Q: The target is a DUF3791 domain-containing protein from Eggerthellaceae, possibly just one domain: MSEIERRKIDFSVFLLHRLSDRFERPAAHLYRELEPAKVFEGYVIPYYDVLHTLGEEYLVEDVIAYARNRGVML

The starting binder is a nanobody: QVQLVESGGGSVQAGGSLRLSCAASGSTISDYIMAWFRQAPGKGREGVAVIYKEPLYYDAVKGRFTISQDNAKNTLYLQMNSLKPEDTAMYYCAAGRKSRYHIGLFLDDSYDYWGQGTQVTVSS

Co-folded model of the target and the binder:
Amino acid sequence: MSEIERRKIDFSVFLLHRLSDRFERPAAHLYRELEPAKVFEGYVIPYYDVLHTLGEEYLVEDVIAYARNRGVML
Amino acid sequence: QVQLVESGGGSVQAGGSLRLSCAASGSTISDYIMAWFRQAPGKGREGVAVIYKEPLYYDAVKGRFTISQDNAKNTLYLQMNSLKPEDTAMYYCAAGRKSRYHIGLFLDDSYDYWGQGTQVTVSS
């Protein structure tokens, strides 16, 4: 696994836990809701270079907006 | 209120370059958040580049594509270098009102005005 792939995975895990804290829901349960909408492999990972540079509050709101646009009930 | 017309698409060999233009009329593009999106056949529309406070790029095009705008000509550009077959798509110019949410810069639902698109085809 390459260093950039590791960074993207670490970033995705970080973000998942911020969402878990935000919604007070277990990370594993939240991941199962986000996965069918391809929130990580369709957005977080392909746009990593932009997203990882954003402030945490902006990032969380941006990803929530993406998920809701894809039909995830948050 | 703003009309957008893309041009500059075409067929090119892999490794080649194209420059897309988006001519705007009816409003001044400096009043909008301007972006390029693309759509390959059978796929969803994906954000390519956005001018927000600075140029922002989809990872797969960063370092190869450059978004810019010329406010005097009311025109948005996309310089596309080192083109790959996976860049083959219909490319769309989009404008979003600045007073709307700035969240979702790479989400098509964040943009109110769209051009009709210009086709880019990159052969191996």

How does it sit?

A: Numbering sequentially along each chain, the binder's CDR2 lies against the target's stretch from Pro46 to Val50, and its Asp59 forms a salt bridge with target Lys8. CDR3 covers the helical surface from target Tyr58 to Asn69. Framework residues Gly47 and Lys62 meet target Tyr47 and Asp49, respectively. All structures and outcomes here are computed, not measured.

Q: Does I103F improve binding?

A: No, a regression is predicted. In CDR3, Ile103 packs against target Tyr58, Glu61 and Asp62. The mutant has no reliable pose, so poor accommodation of the larger ring is only an inference.

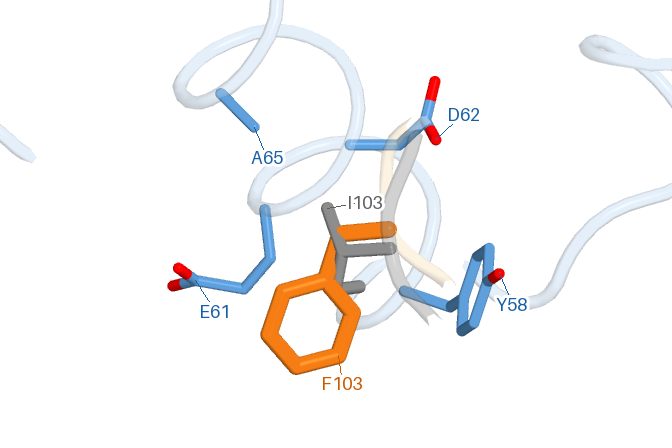
I103F overlaid on the earlier pose by target Tyr58, Glu61, Asp62 and Ala65, with the old side chain gray, the new orange and target residues blue. Throughout, dashed lines are the polar contacts of just the one model drawn; a bond that most other predictions lack is treated as absent in the text.

Q: What's the likely effect of D109N?

A: Likely a gain, making it the current lead. This CDR3 residue keeps its hydrogen bond to target Asn69 and now packs against it too, perhaps because a neutral amide is easier to bury than a carboxylate. Binder Leu107 gains target Tyr43, while binder Leu56 and His102 lose their contacts with target Val50 and Tyr58.

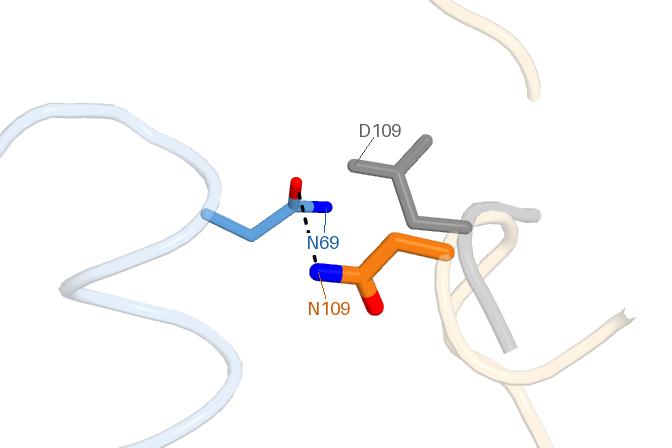
D109N beside target Asn69.

Q: How would binding shift with Y58F and I103Y?

A: It would likely weaken sharply. The binder's Tyr58, in CDR2, rests on target Pro46 and Tyr47, and Ile103 on target Glu61 and Asp62. No dependable pose emerges. A ring at 103 again accompanies a loss, though the missing hydroxyl at 58 could contribute.

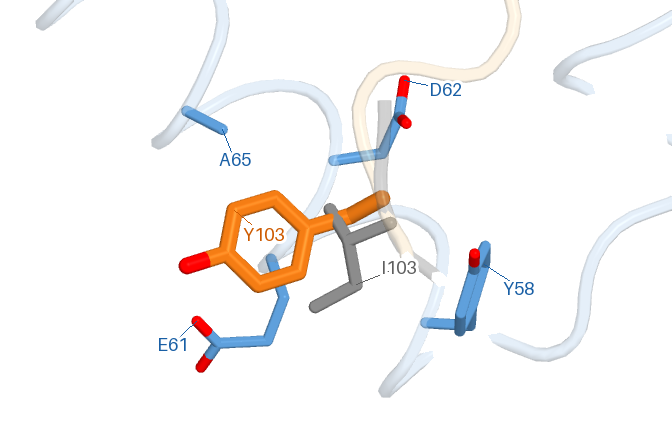
I103Y near target Tyr58, Glu61, Asp62 and Ala65.

Q: Would a mutant with L107R and N109S beat the current lead?

A: Probably not; it would fall far short. CDR3's Leu107 sits against target Tyr43, Ala65 and Tyr66, and Asn109 bonds to target Asn69. The new pose is uncertain. Arginine may bring charge to a largely nonpolar patch, or serine may be too short.

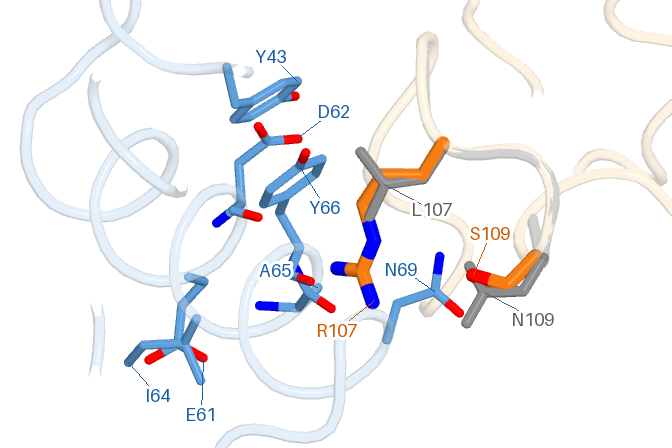
L107R and N109S overlaid on the earlier pose near target Tyr43, Ala65, Tyr66 and Asn69.

Q: Is the mutant with Y101K and N109D a stronger binder?

A: No, it's predicted to be much weaker. CDR3's Tyr101 grazes target Tyr58, whereas lysine finds no lasting contact. Asp109 keeps the hydrogen bond to target Asn69 but loses the packing. That undoes the earlier gain, though lysine's share is unclear.

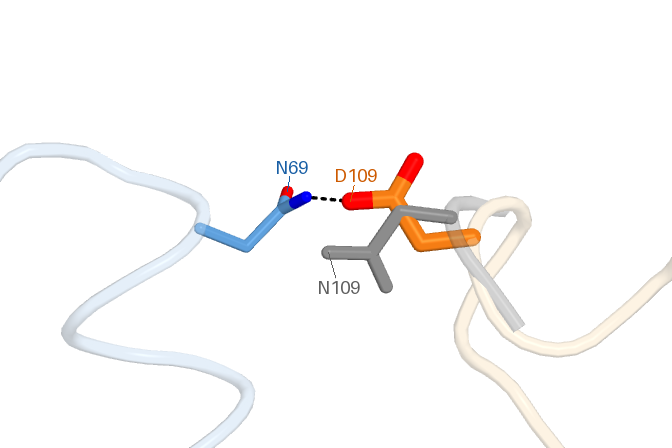
N109D beside target Asn69.

Q: Do G104R and F106L improve binding?

A: No, a large regression is predicted. In CDR3, Gly104's backbone hydrogen-bonds to target Asp62, and Phe106 lies against target Tyr47 and Val50. The mutant cannot be placed confidently. Arginine may crowd the backbone's approach, and leucine gives up aromatic packing.

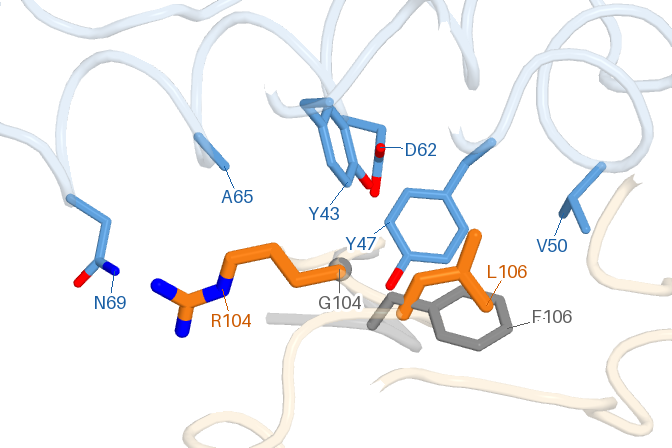
G104R and F106L near target Tyr47, Val50 and Asp62.

Q: What's the likely effect of L105V?

A: Likely a large loss. CDR3's Leu105 only brushes target Asp62, and the mutant has no trustworthy pose. The contacts don't explain this; valine's branching near the backbone might disturb the loop.

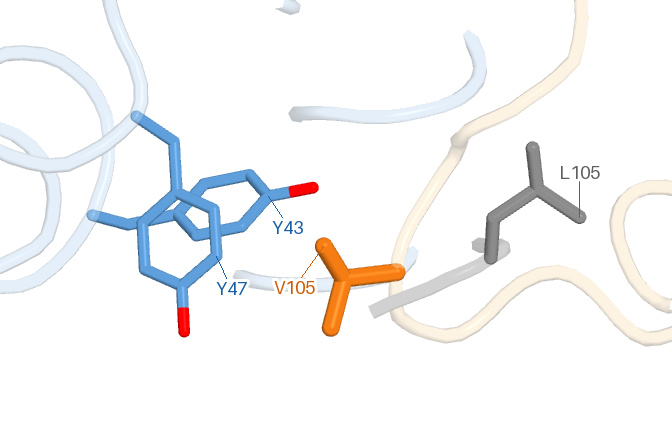
L105V with target Tyr43 and Tyr47.

Q: How would binding shift with L56Y?

A: It would likely weaken greatly. CDR2's Leu56 lightly touches target Val50, and with tyrosine the pose becomes doubtful. There may be too little room for a ring.

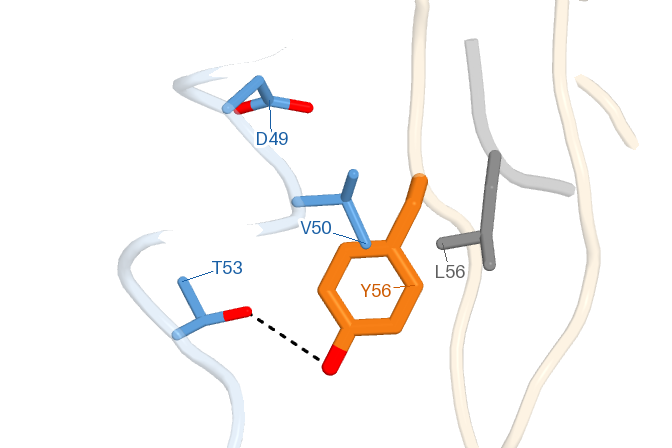
L56Y near target Asp49, Val50 and Thr53.

Q: Would G104D with L107I beat the current lead?

A: Probably not; it would fall far behind, with no reliable pose. Aspartate puts a negative charge where Gly104 bonds to target Asp62, suggesting repulsion. Isoleucine also reshapes the side chain facing target Tyr43, Ala65 and Tyr66, so neither swap is isolated.

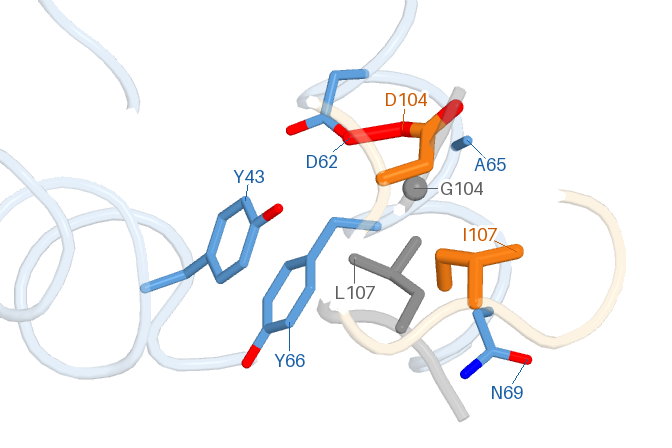
G104D and L107I near target Tyr43, Asp62, Ala65 and Tyr66.

Q: Is Y101Q a stronger binder?

A: No, it's predicted to be weaker. Glutamine loses the glancing touch on target Tyr58. Binder Leu107 leaves target Tyr43 and Asn109 stops packing on target Asn69, although binder Leu56 and His102 regain their contacts. The effect may be indirect, through the loop's seating.

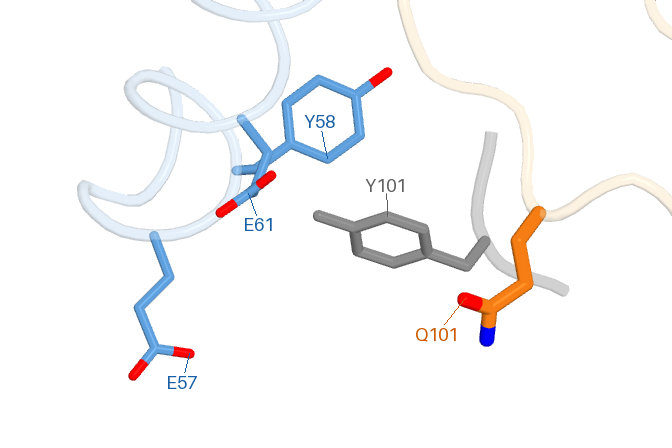
Y101Q near target Glu57, Tyr58 and Glu61.

Q: Do Y101P and L107F improve binding?

A: No, a large regression is expected, and the pose is unresolved. Tyr101 contributes little contact, but proline could constrain CDR3's backbone. Phenylalanine might be too bulky for Leu107's place against target Tyr43, Ala65 and Tyr66.

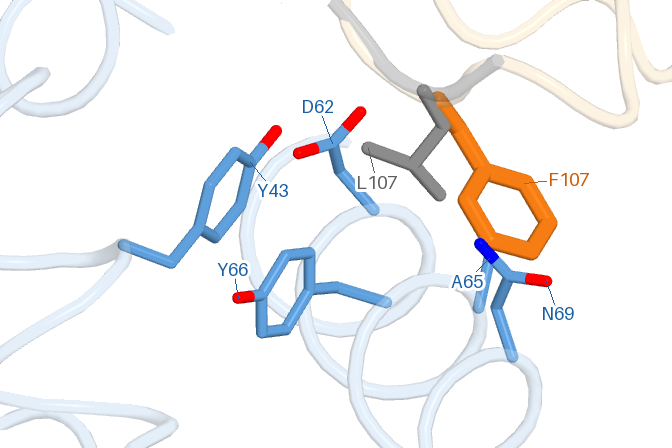
L107F overlaid on the earlier pose near target Tyr43, Ala65 and Tyr66.

Q: What's the likely effect of L105F with L107M?

A: Likely a loss. Phe105 still only skims target Asp62, and now target Tyr58 too. Met107 keeps target Ala65 and Tyr66 but loses Tyr43, and binder Asn109 no longer packs on target Asn69. The new side chains seem to add little grip in return.

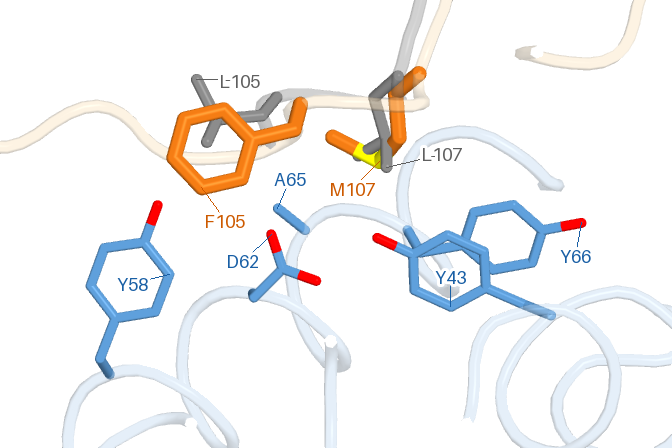
L105F and L107M near target Tyr43, Tyr58, Asp62, Ala65 and Tyr66.

Q: How would binding shift with F106L and L107F?

A: It would likely weaken severely, leaving no convincing pose. The pair removes the ring against target Tyr47 and Val50 and adds one by target Tyr43, Ala65 and Tyr66. The two patches probably need different shapes, though neither swap appears alone.

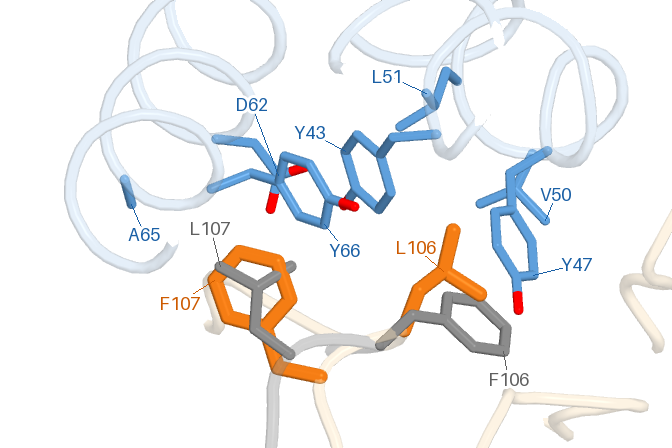
F106L and L107F near target Tyr43, Tyr47, Val50, Ala65 and Tyr66.

Q: Would D59Y with L105Y beat the current lead?

A: Probably not; it would fall far short, with an uncertain pose. CDR2's Asp59 pairs with target Lys8 and hydrogen-bonds to the backbone of target Pro46, Tyr48 and Asp49. Tyrosine cannot form that salt bridge, a plausible cause, but the ring replacing Leu105 near target Asp62 may also matter.

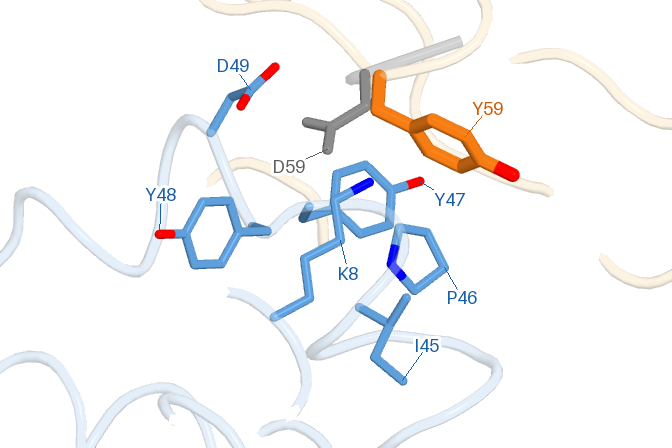
D59Y near target Lys8, Pro46, Tyr48 and Asp49.

Q: Is the mutant with L56A and D59A a stronger binder?

A: No, it's predicted to be weaker. Ala56 packs on target Val50, which leucine only grazed. Ala59 still holds target Pro46 but loses the Lys8 salt bridge and the bonds to Tyr48 and Asp49. Binder Asn109 also releases target Asn69. These losses apparently outweigh new contacts elsewhere and relief from the like charge of target Asp49.

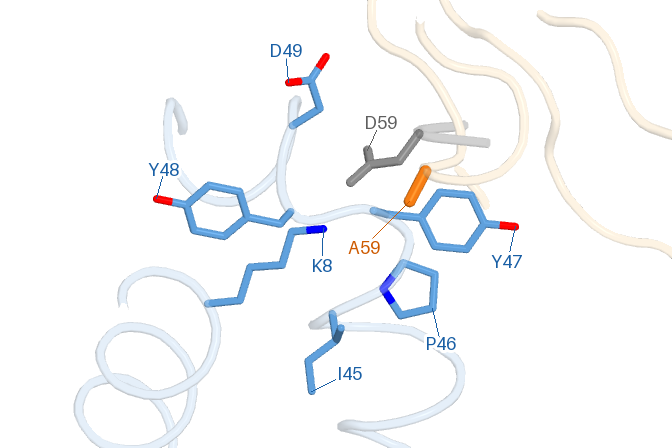
D59A near target Lys8, Pro46, Tyr48 and Asp49.

Q: Does L107V improve binding?

A: Yes, a large improvement is predicted, and it becomes the current lead. Valine keeps target Ala65 and Tyr66 and trades Tyr43 for Asn69. Binder Leu56 regains target Val50, and His102 and Leu105 engage target Tyr58, while Ile103 leaves target Asp62. The shorter side chain may let CDR3 settle more snugly.

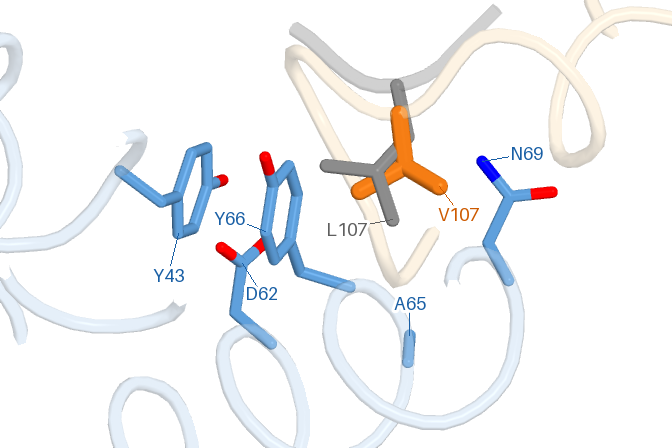
L107V near target Tyr43, Ala65, Tyr66 and Asn69.

Q: What's the likely effect of Y58A with Y101K?

A: Likely a gain, so both swaps carry forward. Binder Ala58 keeps target Tyr47 but gives up Pro46, and position 101 has no steady contact before or after. Binder Leu105 gains target Leu54, and Val107 gains target Tyr43. The binder may be reseating, but neither swap can be credited alone.

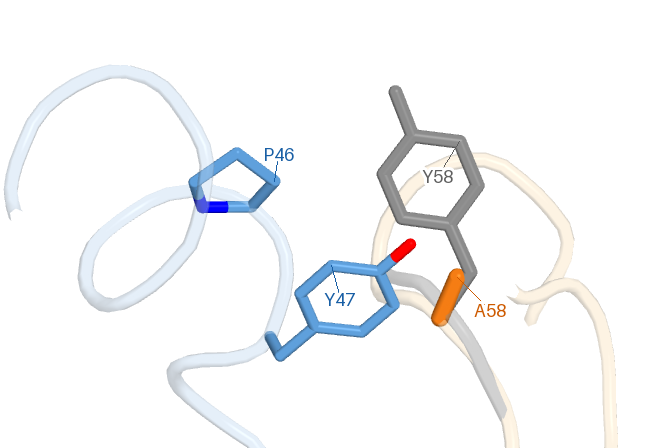
Y58A beside target Pro46 and Tyr47.

Q: Which design comes out best?

A: That one, carrying Y58A, Y101K, L107V and D109N. It is predicted to bind far better than the start, with a confidently modelled interface: QVQLVESGGGSVQAGGSLRLSCAASGSTISDYIMAWFRQAPGKGREGVAVIYKEPLYADAVKGRFTISQDNAKNTLYLQMNSLKPEDTAMYYCAAGRKSRKHIGLFVDNSYDYWGQGTQVTVSS

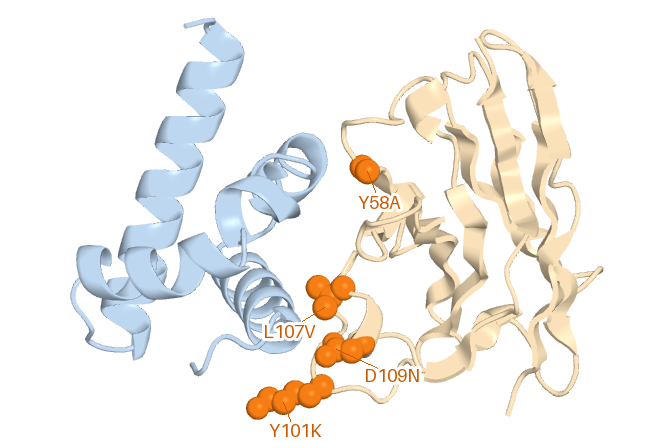
The final complex, target pale blue and binder pale orange, with changed side chains as orange spheres.

Q: What does this target want from a binder?

A: In CDR2, the predictions favor Asp59 for target Lys8 and the nearby backbone, and an aliphatic residue at 56 against target Val50. Position 58 needs no ring, at least alongside Lys101.

In CDR3, they favor compact Val107 against target Tyr43, Ala65, Tyr66 and Asn69, and neutral Asn109 for target Asn69. They also support keeping Phe106 against target Tyr43, Tyr47 and Val50, and Leu105 against target Leu54 and Tyr58. In the final model, binder His102 hydrogen-bonds to target Asp62, Ile103's backbone to target Tyr58, and Asp108 to target Asn69.

They disfavor tyrosine at 56, phenylalanine at 103, valine at 105 and glutamine at 101. From paired swaps only, they also caution against charge at Gly104, bulk or charge at 107, and replacing Asp59 or Phe106.